The target is MobC, a plasmid mobilization relaxosome protein from Comamonas: MNKNKSEKRANRIEIHLSNQELEALKNAKGATGTLARYAREKLLSTKAIAQNQKSVSQYLELVNQIKKIGVNINQIAHQINAQQFTKVQVIIELKNELDRLREIADVAIHEAIKK

The starting design is a 65-residue minibinder: DDKALKILDELIEAFARISAILKKLKGANFSKDSDIGKQIDIVLKIAEQNIKTLKEIKEKIKKNQ

The site is largely helical. Binder helix 1 lies along target Val90 to Glu111, and helix 2 along target Lys54 to Gln79. All structures and binding outcomes here are computed, not measured. Each mutant is compared with its parent, the best design so far, and changes are always in the binder.

Is Lys3Arg a good idea or a bad one for binding?

Result: Neither; predicted binding holds steady. Both positive side chains form a salt bridge from the start of helix 1 to target Glu111. The parent stays.

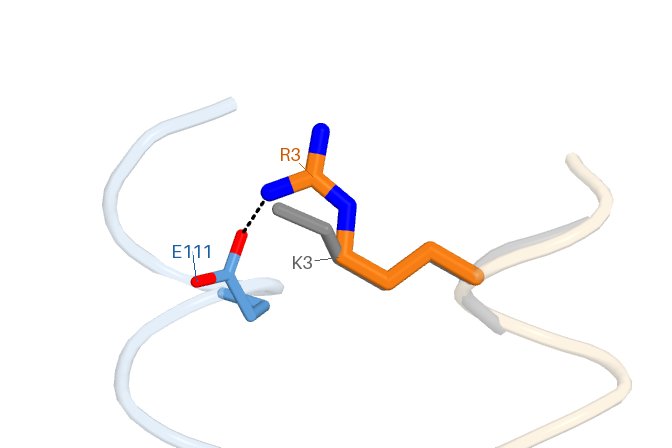
Lys3Arg beside target Glu111, with the old side chain gray, the new one orange and target residues blue. Only one of the repeated predictions is pictured each time, with dashes for its possible hydrogen bonds; the discussion ignores those that don't recur across predictions.

Do Leu8Val, Leu11Arg and Leu22Ile together enhance binding?

Result: No, predicted binding is greatly diminished, and the mutant cannot be placed reliably. In the parent, Leu8 grazes target Tyr59, Leu22 meets target Leu94, and Leu11 rests against target Leu62 and Ile104. Putting a charge on that last hydrophobic patch is a plausible cause.

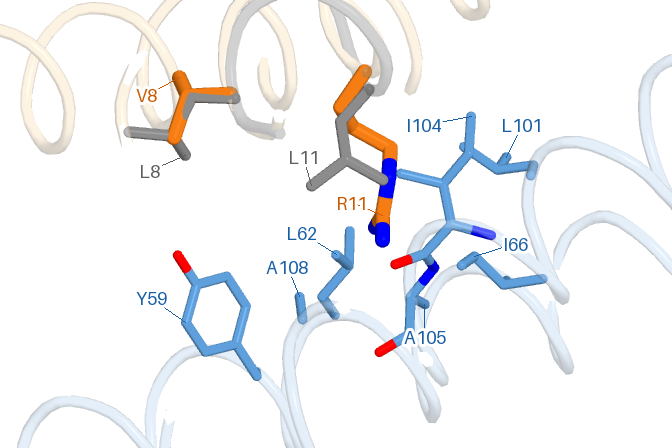
Leu11Arg and Leu8Val overlaid on the parent's pose, near target Tyr59, Leu62 and Ile104.

Are Phe15Ser, Phe30Asp and Thr53Asn positive, negative or null for affinity?

Result: Strongly negative, the model predicts, with no dependable binding arrangement. Only Phe15 has steady contacts in the parent, with target Leu62 and Leu101, but any of the three changes could contribute.

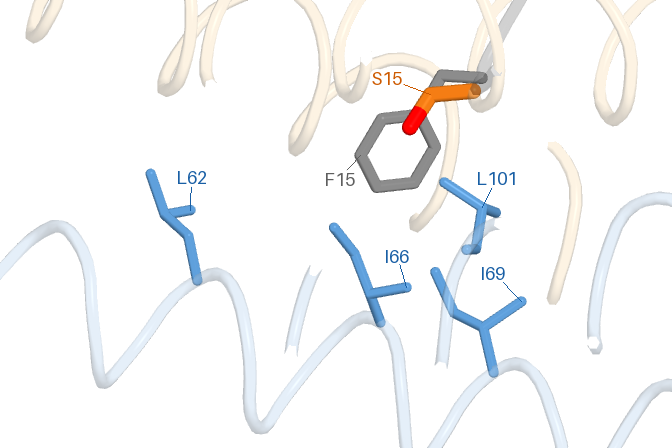
Phe15Ser among target Leu62, Ile66, Ile69 and Leu101.

Is combining Leu11Ala, Arg17Phe and Asn29Asp a good idea?

Result: A bad one; predicted binding plunges and the placement is uncertain. Alanine offers less hydrophobic surface, and phenylalanine cannot replace Arg17's salt bridge to target Glu97. Loop residue Asn29 has no lasting contact to lose.

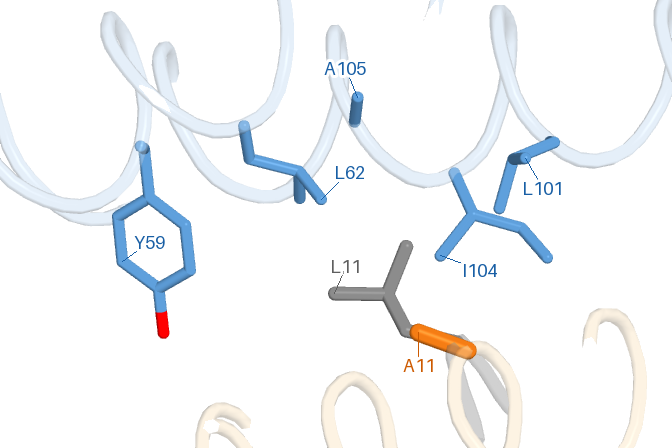
Leu11Ala overlaid on the parent's pose, near target Leu62 and Ile104.

Is binding enhanced by Leu11Met, Phe30Leu and Ile42Phe?

Result: No, it is predicted to weaken. Met11 additionally reaches target Tyr59 and Leu101, Leu30 meets target Ile80 and Phe85, and Phe42 leans on target Asn72. However, helix 2 loses hydrogen bonds to target Asn72 and Gln79, which may outweigh the added packing.

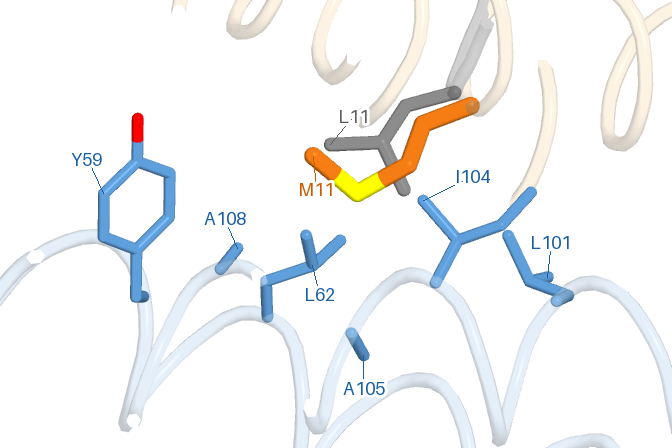
Leu11Met near target Tyr59, Leu62, Leu101 and Ile104.

How do Leu11Ser, Arg17Gly and Asn50Gln rate for affinity?

Result: Very negative, most likely, and no reliable complex emerges. Serine is a poor match for Leu11's hydrophobic neighbours, while glycine removes a salt bridge and may loosen helix 1. Glutamine lengthens the side chain facing target Gln65.

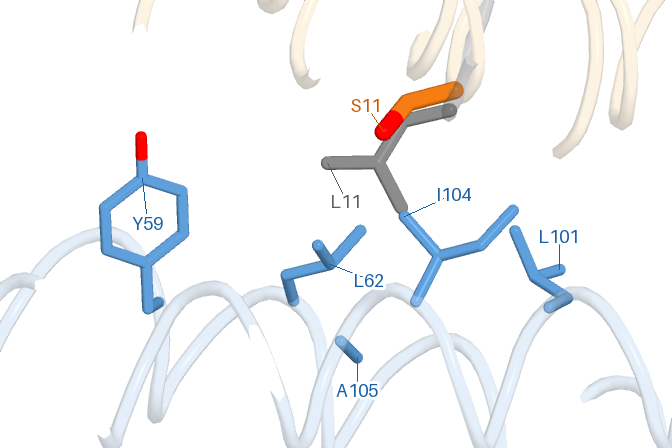
Leu11Ser overlaid on the parent's pose, near target Leu62 and Ile104.

Good idea or bad: Arg17Lys, Ile18Leu and Ile36Ala?

Result: Bad; predicted binding drops sharply, leaving the mutant's position unresolved. The changes at 17 and 18, both facing target Glu97, are conservative. Alanine shortens helix 2's side chain against target Gln79. The contacts do not single out a cause.

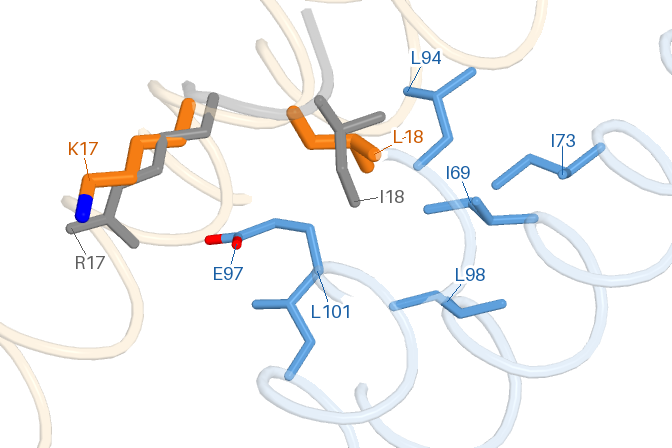
Ile18Leu and Arg17Lys near target Leu94, Glu97 and Leu101.

Do Lys3Asn, Leu8Ile and Ile21Tyr enhance binding?

Result: No, it is expected to be much weaker, with no trustworthy pose. Asparagine cannot form a salt bridge with target Glu111, and tyrosine may crowd target Glu93 and Leu94, where Ile21 sits.

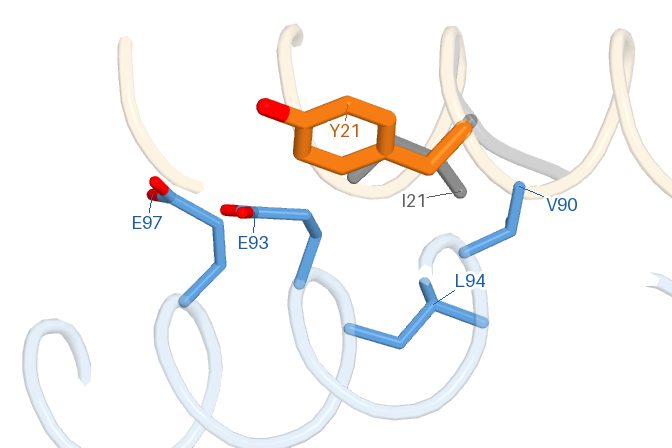
Ile21Tyr near target Val90, Glu93 and Leu94.

Are Leu11Ala, Asn29Asp and Phe30Lys positive, negative or null?

Result: Negative, most likely. Ala11 only brushes target Leu62, Leu101 and Ile104, and Asp29's new hydrogen bond to target Gln84 apparently cannot compensate. Lys30 makes no lasting contact. The earlier mutant sharing Leu11Ala and Asn29Asp fares worse, suggesting that its Arg17Phe adds harm.

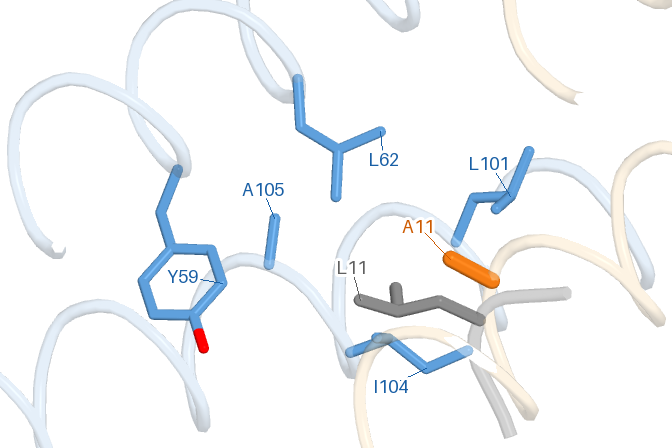
Leu11Ala near target Leu62, Leu101 and Ile104.

Is it a good idea to make Ala14Ser, Ile21Leu and Ile57Met?

Result: Yes, predicted affinity rises, and this mutant becomes the parent. Ser14 keeps contact with target Leu101 and adds a hydrogen bond to target Glu97. Leu21 extends its packing to target Val90, and Met57, on helix 2, reaches target Tyr59 as well as Gln58. Any of these may help.

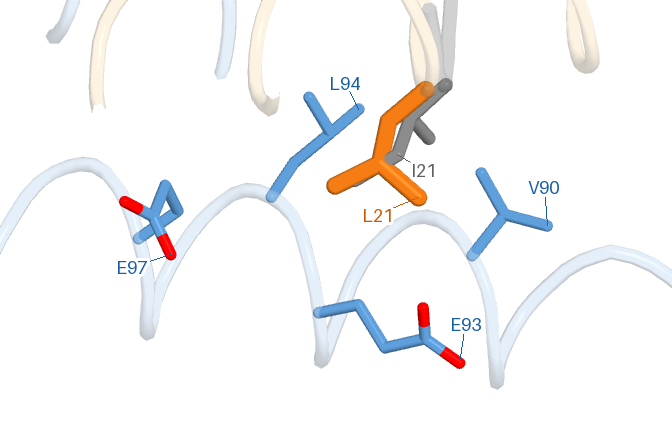
Ile21Leu near target Val90, Glu93 and Leu94.

Is binding enhanced by Leu11Phe, Ser14Tyr and Lys24Ile?

Result: No, the model has it diminished. Both rings touch more of the target around Leu101 and Ile104, but the hydrogen bond from position 14 to target Glu97 disappears, and Ile24 loses lysine's contact with target Val90. Added bulk evidently does not ensure a better fit.

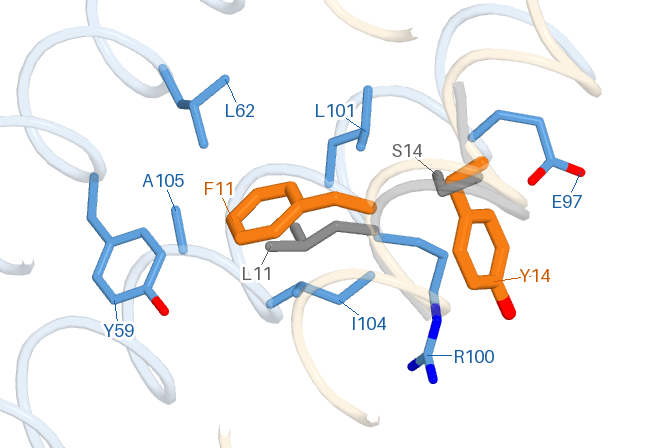
Leu11Phe and Ser14Tyr near target Glu97, Leu101 and Ile104.

How does Phe15Ser alone rate for affinity?

Result: Positive, most likely, and it is carried forward. Serine leaves target Leu62 and only skims Leu101, while binder Ile18 and Leu25 gain contacts with target Leu101 and Ile91, respectively. Helix 1 may settle differently without the ring. The earlier loss involving Phe15Ser may therefore reflect its companion changes or its different parent.

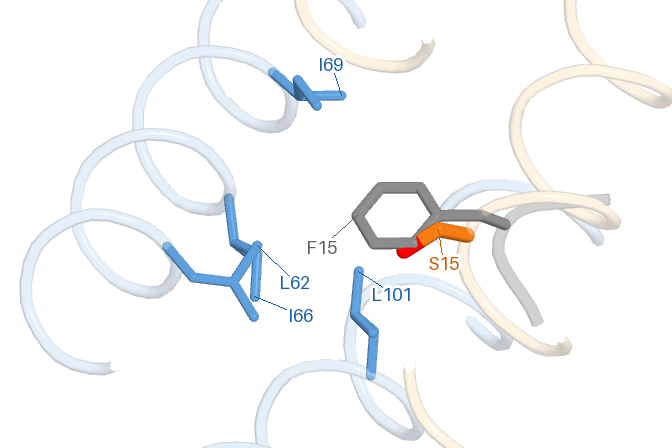
Phe15Ser near target Leu62, Ile69 and Leu101.

Good idea or bad: Ala28Leu, Gln39Leu and Val43Thr?

Result: Good; predicted affinity rises, and all three enter the parent. On helix 2, Thr43 retains valine's contacts with target Ile69 and Asn72, and its hydroxyl allows a hydrogen bond to Asn72. Leu39 suits hydrophobic target Ile76 and also meets Gln75. Leu28 just reaches target Val88 and Val90. The credit cannot be divided.

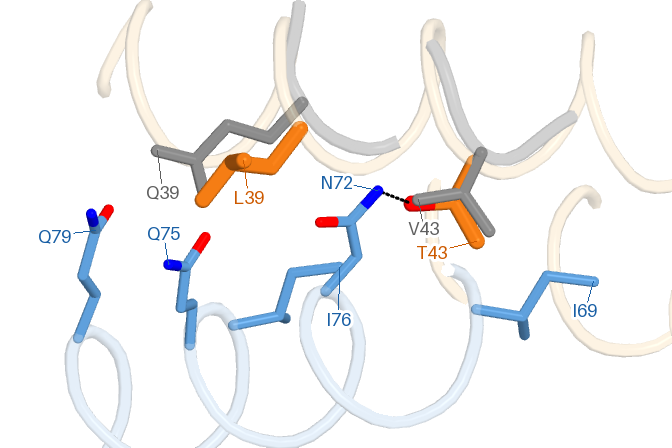
Val43Thr and Gln39Leu near target Ile69, Asn72, Gln75 and Ile76.

Do Ala4Glu, Ser15Phe and Ile36Val enhance binding?

Result: Yes, predicted binding is enhanced, making this the parent. Where alanine has no steady contact, Glu4 forms a hydrogen bond to target Tyr59 and a salt bridge to target Lys115. The restored Phe15 meets target Leu62, Ile69 and Leu101, and Val36 keeps contact with target Gln79. Since removing Phe15 helps in an earlier parent, its return is not necessarily the source of this gain.

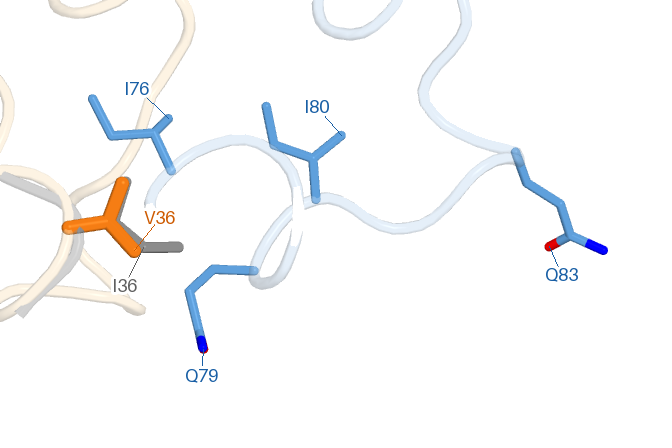
Ile36Val near target Ile76, Gln79 and Ile80.

Are Arg17Lys, Phe30Asp and Ser31Asn positive, negative or null?

Result: Null, most likely, so the parent stays. Lys17 still touches target Glu97 but loses the salt bridge. In the loop, Asp30 gives up target Ile80 and Lys87, and Asn31, like serine, makes no lasting contact. These lost interactions seem dispensable here.

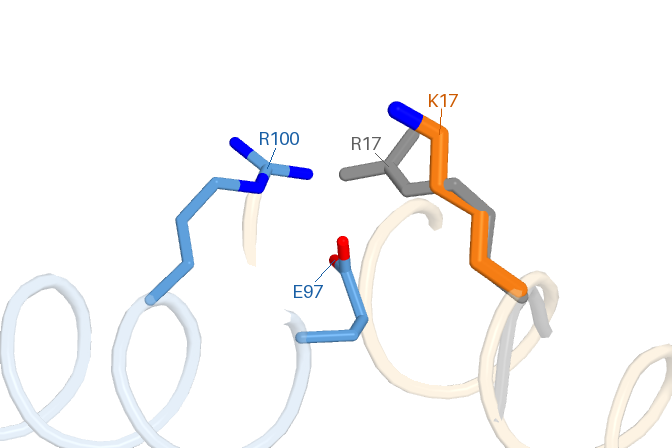
Arg17Lys beside target Glu97 and Arg100.

Is combining Leu22Pro, Asn29Arg and Asn64Asp a good idea?

Result: No, predicted binding drops steeply. Pro22 loses target Leu94 and probably distorts helix 1, since proline cannot donate a backbone hydrogen bond. Arg29 loses the loop's backbone hydrogen bond to target Lys87, while position 64 still only grazes target Gln51.

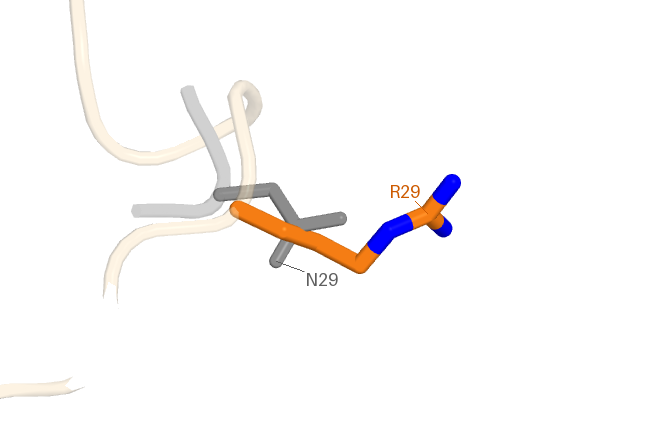
Asn29Arg, with no target residue near enough to draw.

Is binding enhanced by Leu11Ile, Arg17Tyr and Leu21Met?

Result: No, predicted binding is essentially unaltered, and the parent stays. Ile11 keeps target Leu62 and Ile104, trading Tyr59 and Ala105 for Leu101. Tyr17 exchanges the salt bridge for a hydrogen bond to target Glu93 and removes a positive charge near target Arg100. Met21 keeps leucine's partners.

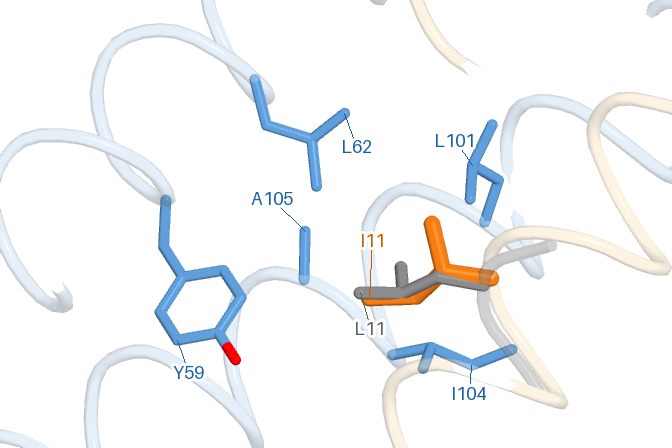
Leu11Ile near target Tyr59, Leu62, Leu101 and Ile104.

The best design overall is the mutant made with Ala4Glu, Ser15Phe and Ile36Val, predicted to bind far better than the start: DDKELKILDELIESFARISALLKKLKGLNFSKDSDVGKLIDITLKIAEQNIKTLKEMKEKIKKNQ

It differs from the start by Ala4Glu, Ala14Ser, Ile21Leu, Ala28Leu, Ile36Val, Gln39Leu, Val43Thr and Ile57Met.

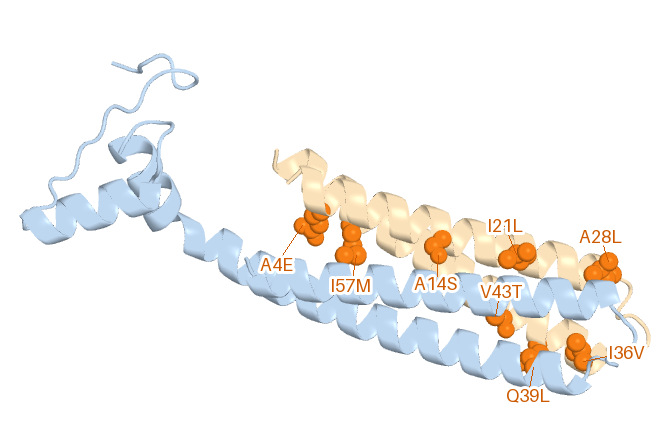
The final complex, with the target pale blue, the binder pale orange and side chains differing from the start as orange spheres.

The predictions favor a hydrophobic stripe on binder helix 1: leucine or isoleucine at 11 against target Leu62 and Ile104, with aliphatic residues at 18, 21, 22 and 25 along target Val90 to Leu101. On helix 2, Leu39 and Ile40 cover target Ile76, and Met57 reaches target Tyr59. Polar groups appear to help where they have partners: binder Glu4 with target Tyr59 and Lys115, Ser14 with target Glu97, and Thr43 with target Asn72. Lysine or arginine at 3 suits target Glu111, while positions 15, 17 and 30 allow some latitude.

Although the evidence comes from combined changes, the predictions disfavor small, polar or charged residues at binder position 11, aromatic rings at 11 and 14 together, tyrosine at 21, and proline or glycine within helix 1.